Student: The target is the SMI1-KNR4 cell-wall protein from Pasteurella.

Target sequence: MIHFKKNTGVKPASKEHIALVEQEVELTFTQEYLDFMAQNNGGEPIEKFFTLGDNEKVVERFLSFVDDYKENPLGWYDVAIVFNQIFDRLNEHLCPFAVCFGGDFLCFDFENTDDPRIVLWLHEESDEDKPYIVYVAENFKAFLSMLRA

Starting minibinder: SKTRRIQKRLKKEAKEVFKELGVDLSDVDLAFIMLALKRAYLAKVEGFFDPDLAEKEIDDFLEDLGEKYGLSDDEVEEAREELFDLIEEVAKE

Folding the sequences together gives this model.
Amino acid sequence: MIHFKKNTGVKPASKEHIALVEQEVELTFTQEYLDFMAQNNGGEPIEKFFTLGDNEKVVERFLSFVDDYKENPLGWYDVAIVFNQIFDRLNEHLCPFAVCFGGDFLCFDFENTDDPRIVLWLHEESDEDKPYIVYVAENFKAFLSMLRA
Amino acid sequence: SKTRRIQKRLKKEAKEVFKELGVDLSDVDLAFIMLALKRAYLAKVEGFFDPDLAEKEIDDFLEDLGEKYGLSDDEVEEAREELFDLIEEVAKE
């Protein structure tokens, strides 16, 4: 179970905004992810460390569905806003859901599937039409199981 | 995909609108205006288009950017006209 640092998340999102985000990223989020976001609409996890190969990575925060993104100081962590910043350096069928310290993004990878694997998109190594990703986990539940405090 | 092409076009041409006015929008500001432009586009192509709502959302955003980047009222109006023209042009594809 993932716990969040108090007051780092966003109020529950409307179905309307979530649908708009799905339309903008051209993907349908899994019910597992939506249920997770319904409990905590993003924020800074307590269980933030995971191992990738020989390296330890640190999740800075889960992105949010921010209905009031223009007025909310956390609006720039909205899934669609983040997508709009990086989509031209991102593989098709990827959608960011969390940022790691250092600026890399954890993404769902829906290539040829409705049950996406989890990859880490490396911003420093990525360029327009030359994205660079690293495999992290088979699915969202498996990724969450990797996280430790 | 067709939506990815639309998004790339909106991002590129919106950035050029401001660049012609001497403004190099930050990546974050560009991401925010992209969301407003994509919403206006979707409202138009889905048959749910309220011109007053779309105009208000774009106008509010342009007012904020104009203040942030020091644009004149004439420059804000020029950007407004070009962004609405862009939305109309993209909606025909």

Tutor: All structures and binding effects here are computed, not measured.

Student: The first round is M34→H + L35→V, in binder helix 2. M34 rests against target N84, and L35 against target E24, Y69 and I81. What happens?

Tutor: The variant is predicted to bind more weakly than the start, with no reliable placement on the target. Shorter valine may not reach leucine's partners, but either mutation could be responsible.

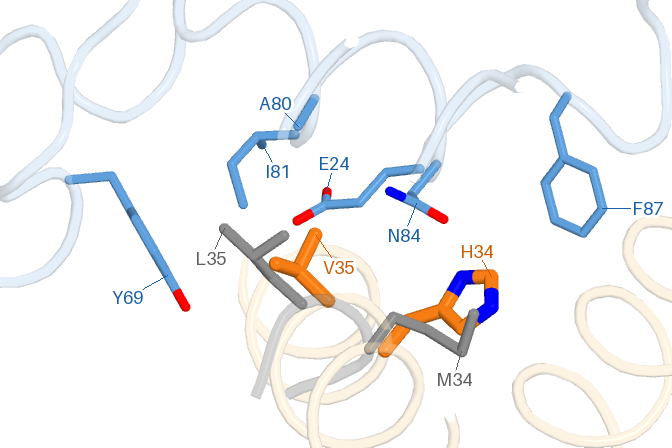
M34→H + L35→V near target E24, Y69, I81 and N84, with old side chains gray, new ones orange and target residues blue. Here and below, any dashes link polar atoms that lie close in one sampled model; the text goes by what most predictions agree on, which may be fewer bonds.

Student: And K11→G + D27→E? K11, in helix 1, hydrogen-bonds to the target backbone at N84 and Q85, lies against F87 and salt-bridges D88. D27, in helix 2, grazes target Q85.

Tutor: Binding is less likely, by the model, and the pose is uncertain. Glycine cannot make lysine's side-chain contacts and may also loosen the helix.

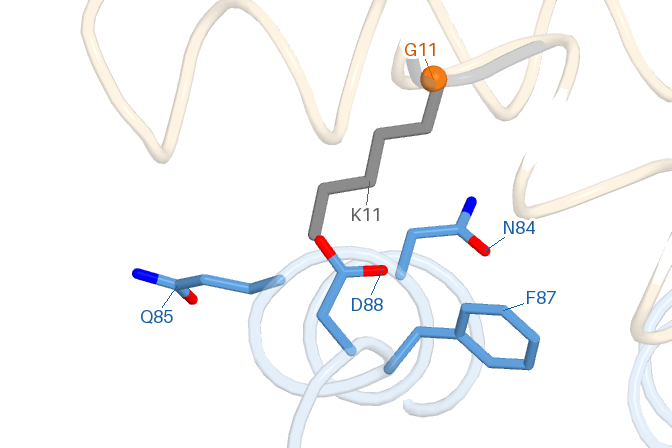
K11→G beside target N84, Q85, F87 and D88.

Student: What about T3→R + F32→R? T3, in helix 1, hydrogen-bonds to target E26. F32, in helix 2, nestles against target Y69, W76 and I81.

Tutor: This pair is predicted to bind more weakly. No dependable complex emerges, though a charge probably suits that hydrophobic patch poorly.

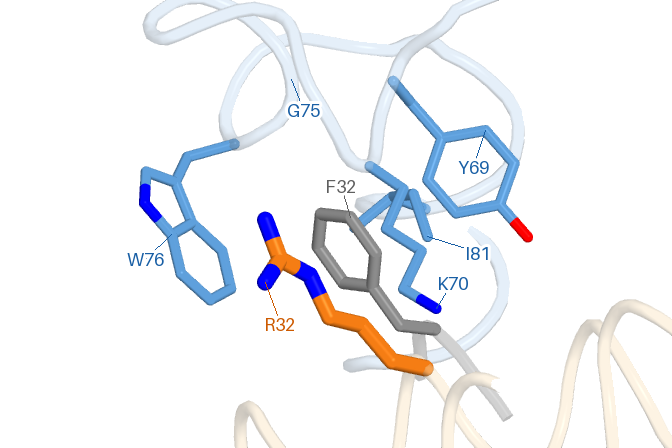
F32→R among target Y69, W76 and I81.

Student: F32→L + E57→D replaces the same ring, plus a helix 3 residue that brushes target K70.

Tutor: By the model, it is less likely to bind. Its geometry is unresolved; perhaps leucine covers the target's aromatic residues less well, but E57→D could contribute.

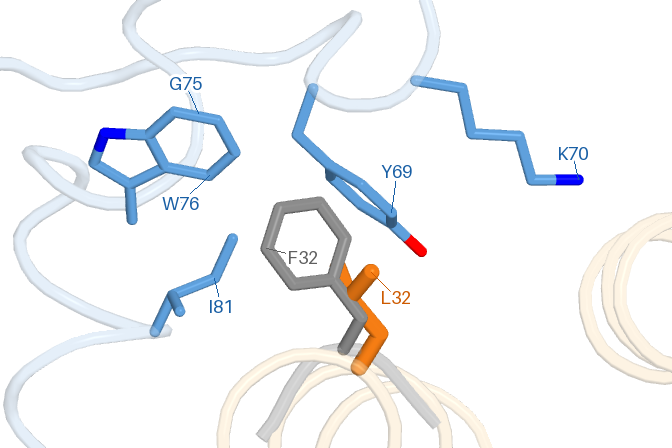
F32→L among target Y69, W76 and I81.

Student: How about F61→R, in helix 3, where phenylalanine leans on target K70?

Tutor: Weaker binding is predicted. Arginine hardly meets K70, plausibly because like charges repel, and binder A31 and M34 lose contact with target N84.

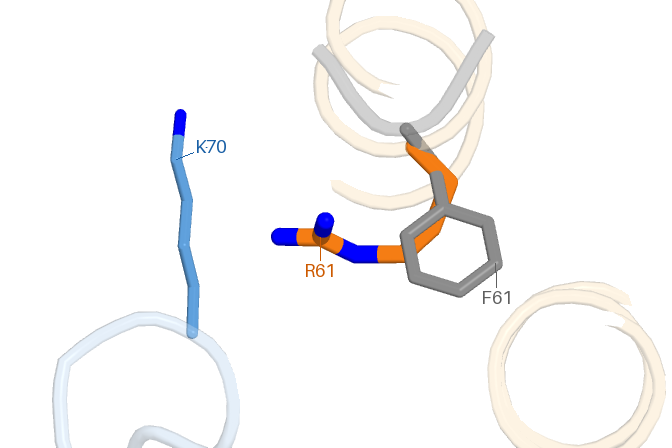
F61→R next to target K70.

Student: A31→R? This helix 2 alanine sits against target N84 and Q85, its backbone hydrogen-bonded to N84.

Tutor: The model makes binding far less likely and offers no trustworthy pose. There is probably too little room for arginine.

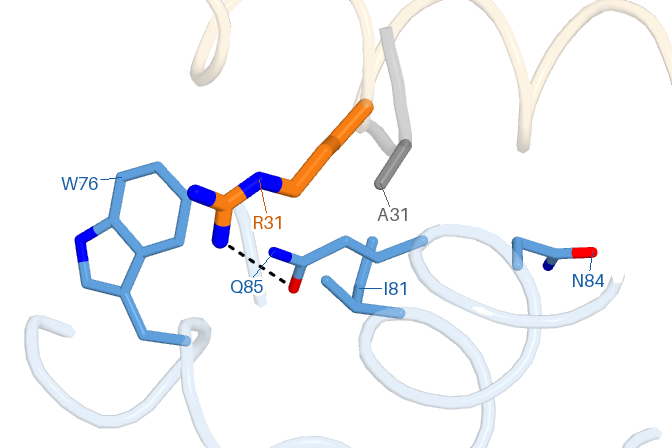
A31→R near target I81, N84 and Q85.

Student: M34→A shortens the side chain resting on target N84. What follows?

Tutor: It is predicted to bind more weakly. The arrangement is uncertain, but alanine may give up that contact while supplying nothing in return.

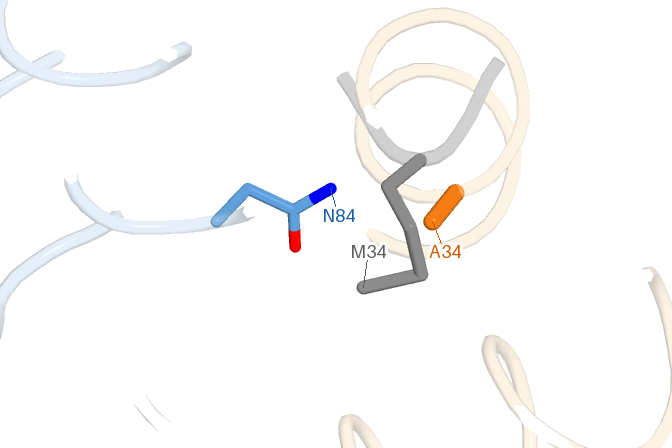
M34→A beside target N84.

Student: Next is K8→N + E46→Y. K8, in helix 1, touches target F87 and salt-bridges D129. E46, in helix 2, skims target Q23.

Tutor: Predicted binding is far weaker, with no clear pose. Losing lysine's reach and charge may matter, as may tyrosine's bulk. The start remains the running best.

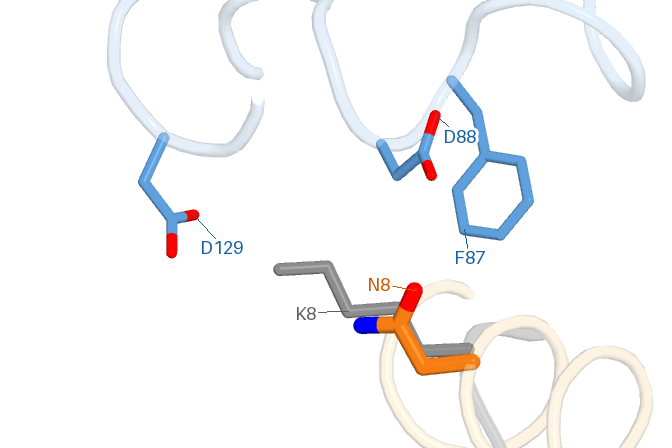
K8→N near target F87, D88 and D129.

Student: K11→N + K38→L replaces the lysine paired with target D88, and a helix 2 lysine that salt-bridges target E24 and hydrogen-bonds to N84.

Tutor: Predicted binding is about the same, so neither is kept. Binder N11 retains only packing with target F87, and L38 with target E24. A gain at 38 might offset a loss at 11, but this round cannot separate them.

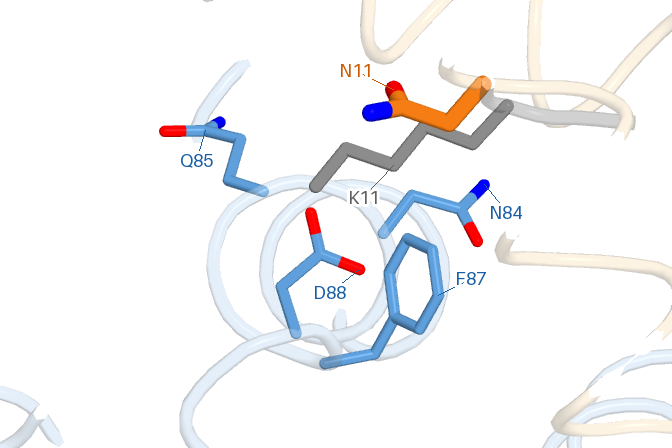
K11→N beside target N84, Q85, F87 and D88.

Student: What of K38→S + E46→K, changing that same partner of target E24 and the glutamate skimming target Q23?

Tutor: This design is predicted to bind far more tightly and becomes the running best. Binder S38 hydrogen-bonds to target E24, while R4 and L35 gain contacts with target F83 and A80, respectively. A smaller residue at 38 may let the helices settle better.

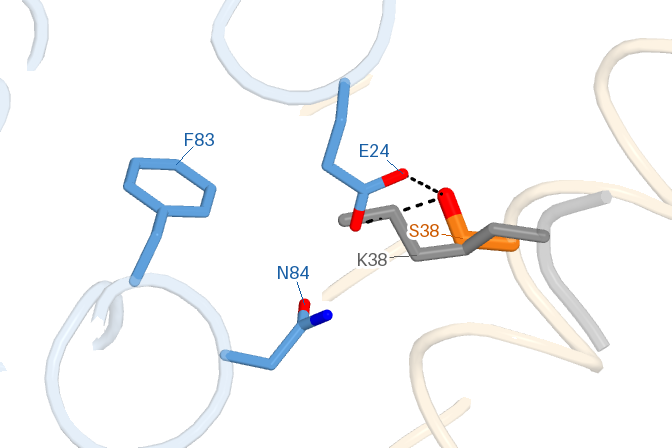
K38→S near target E24, F83 and N84.

Student: K46→E restores glutamate where lysine only brushes target Q23. Does that matter?

Tutor: The design is about as likely to bind, by the model. Glutamate is just as peripheral, which points to K38→S as the source of the previous gain. The running best keeps K46.

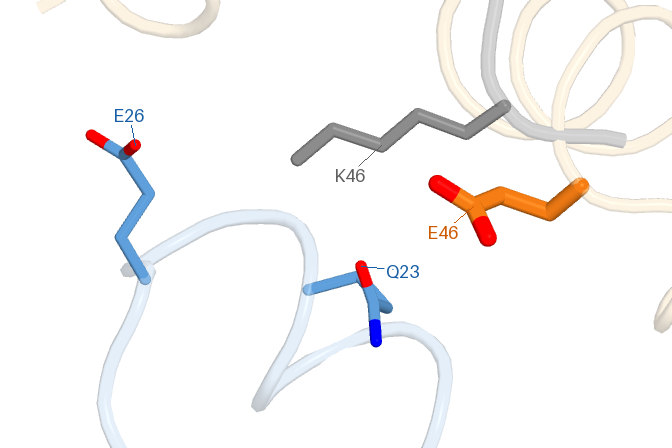
K46→E near target Q23 and E26.

Student: Then R4→K + A31→G? R4, in helix 1, contacts target F83, F87 and E92, hydrogen-bonding to E92's backbone. A31 meets target N84 and Q85.

Tutor: It is predicted to bind more weakly. Lysine loses F83 and the hydrogen bond, and glycine scarcely reaches the target. Either loss could explain it.

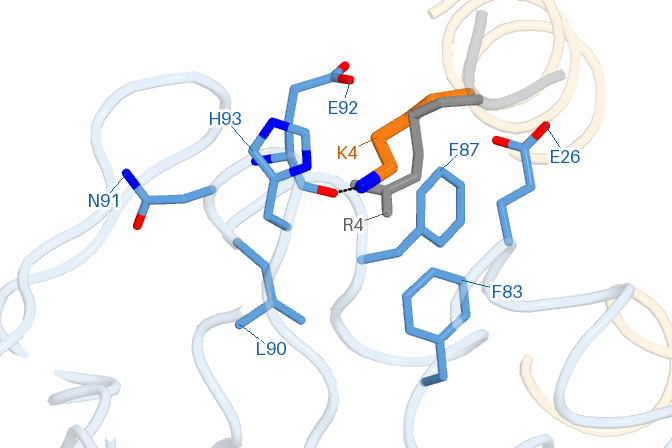
R4→K near target F83, F87 and E92.

Student: And F61→D? In the running best, that ring lies against target Y69 and K70.

Tutor: Tighter binding is predicted, and the mutation is carried forward. Aspartate forms a salt bridge with K70. Charge complementarity would explain both this and the earlier arginine result.

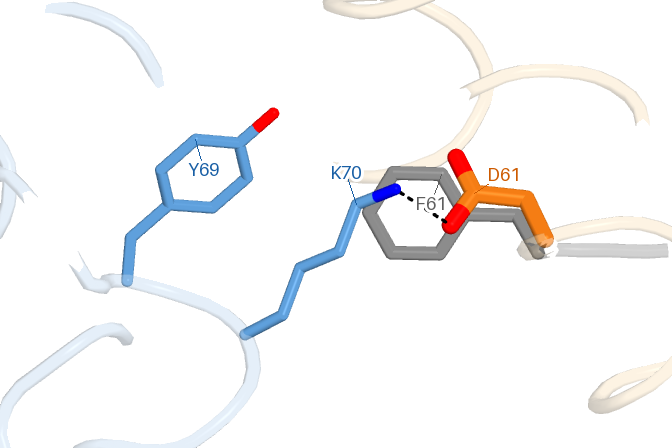
F61→D beside target Y69 and K70.

Student: K11→Y replaces the lysine linked to target D88 and the backbone of N84 and Q85. How does it fare?

Tutor: It is far less likely to bind, by the model. Tyrosine lies against target F87 and D88, but that apparently cannot replace the salt bridge and both hydrogen bonds.

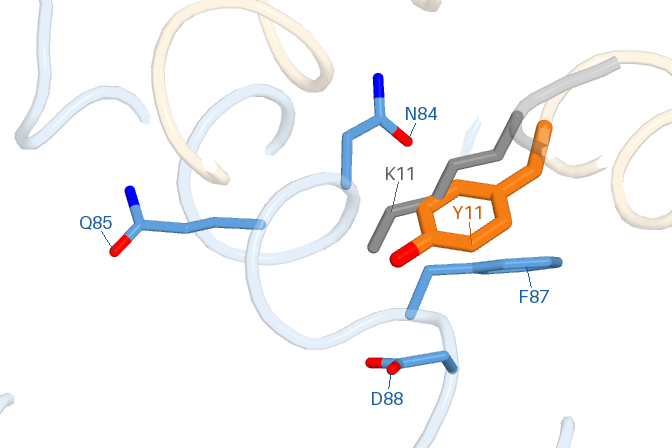
K11→Y beside target N84, Q85, F87 and D88.

Student: M34→S + P51→A? M34 rests on target N84, while P51, in helix 3, has no consistent target contact.

Tutor: The pair is predicted to bind more tightly and joins the running best. Serine keeps touching N84 and adds a hydrogen bond that alanine's side chain could not offer. Replacing proline may also steady helix 3, so the credit is unresolved.

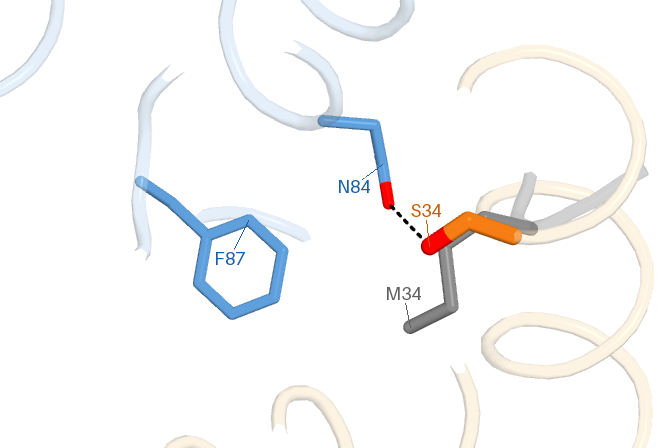
M34→S near target N84 and F87.

Student: What about K11→L, where lysine still contacts target N84, Q85, F87 and D88?

Tutor: The prediction is far weaker binding. Leucine keeps only F87, again suggesting that lysine's charged tip matters.

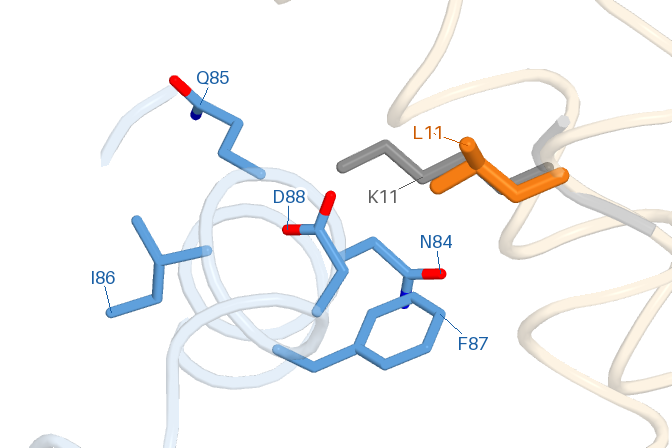
K11→L beside target N84, Q85, F87 and D88.

Student: S1→Y + D61→E? S1, in the binder's opening loop, hydrogen-bonds to target E26 and E92, and D61 pairs with target K70.

Tutor: Binding becomes far less likely, by the model. Tyrosine rests on E92 without either hydrogen bond, and glutamate loses the salt bridge. Side-chain length may matter at 61, though neither mutation is isolated.

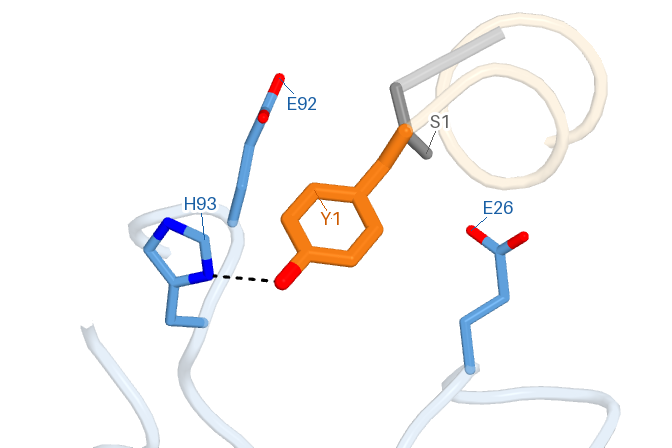
S1→Y near target E26, E92 and H93.

Student: And R4→Y + L35→F? R4 lies against target F83 and F87, and L35 against target E24, Y69, A80 and I81.

Tutor: Predicted binding is essentially unchanged, so the running best stands. Tyrosine loses F83 but hydrogen-bonds to the target backbone at F87 and L90, and phenylalanine also reaches target L20. The contacts don't explain why these additions bring no gain.

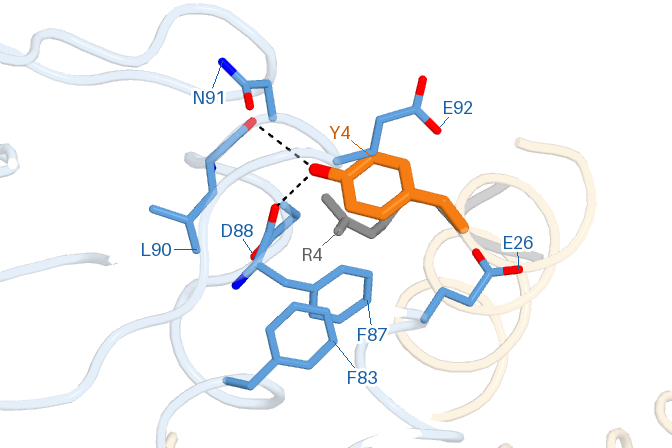
R4→Y near target F83, F87, L90, N91 and E92.

Student: Which design is best overall?

Tutor: The one carrying M34→S + K38→S + E46→K + P51→A + F61→D, which is predicted to bind far more tightly than the start.

Its sequence: SKTRRIQKRLKKEAKEVFKELGVDLSDVDLAFISLALSRAYLAKVKGFFDADLAEKEIDDDLEDLGEKYGLSDDEVEEAREELFDLIEEVAKE

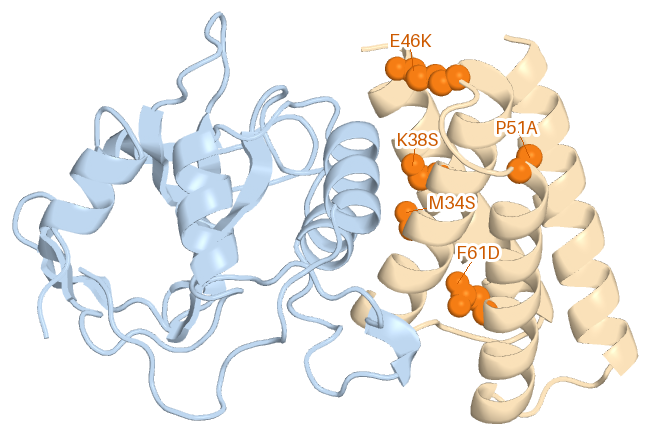
The whole final complex, with the target pale blue, the binder pale orange and side chains that differ from the start as orange spheres.

Student: What does this target want from a binder?

Tutor: On helix 1, the predictions favor lysines at 8 and 11, lying against target F87 and pairing with target D129 and D88, respectively. The evidence is clearest for K11, which also hydrogen-bonds to the target backbone. Binder R4 adds packing on target F83 and F87.

On helix 2, they favor a small alanine at 31 and sizeable hydrophobic residues at 32 and 35, against target Y69 and I81. Serine suits 38, hydrogen-bonding to target E24, and possibly 34, beside target N84. On helix 3, aspartate at 61 complements target K70.

They disfavor arginine at 31 or 61, tyrosine or leucine at 11, and alanine at 34. Less certainly, because those mutations come in pairs, they also argue against giving up the ring at 32 or shortening the side chain at 35.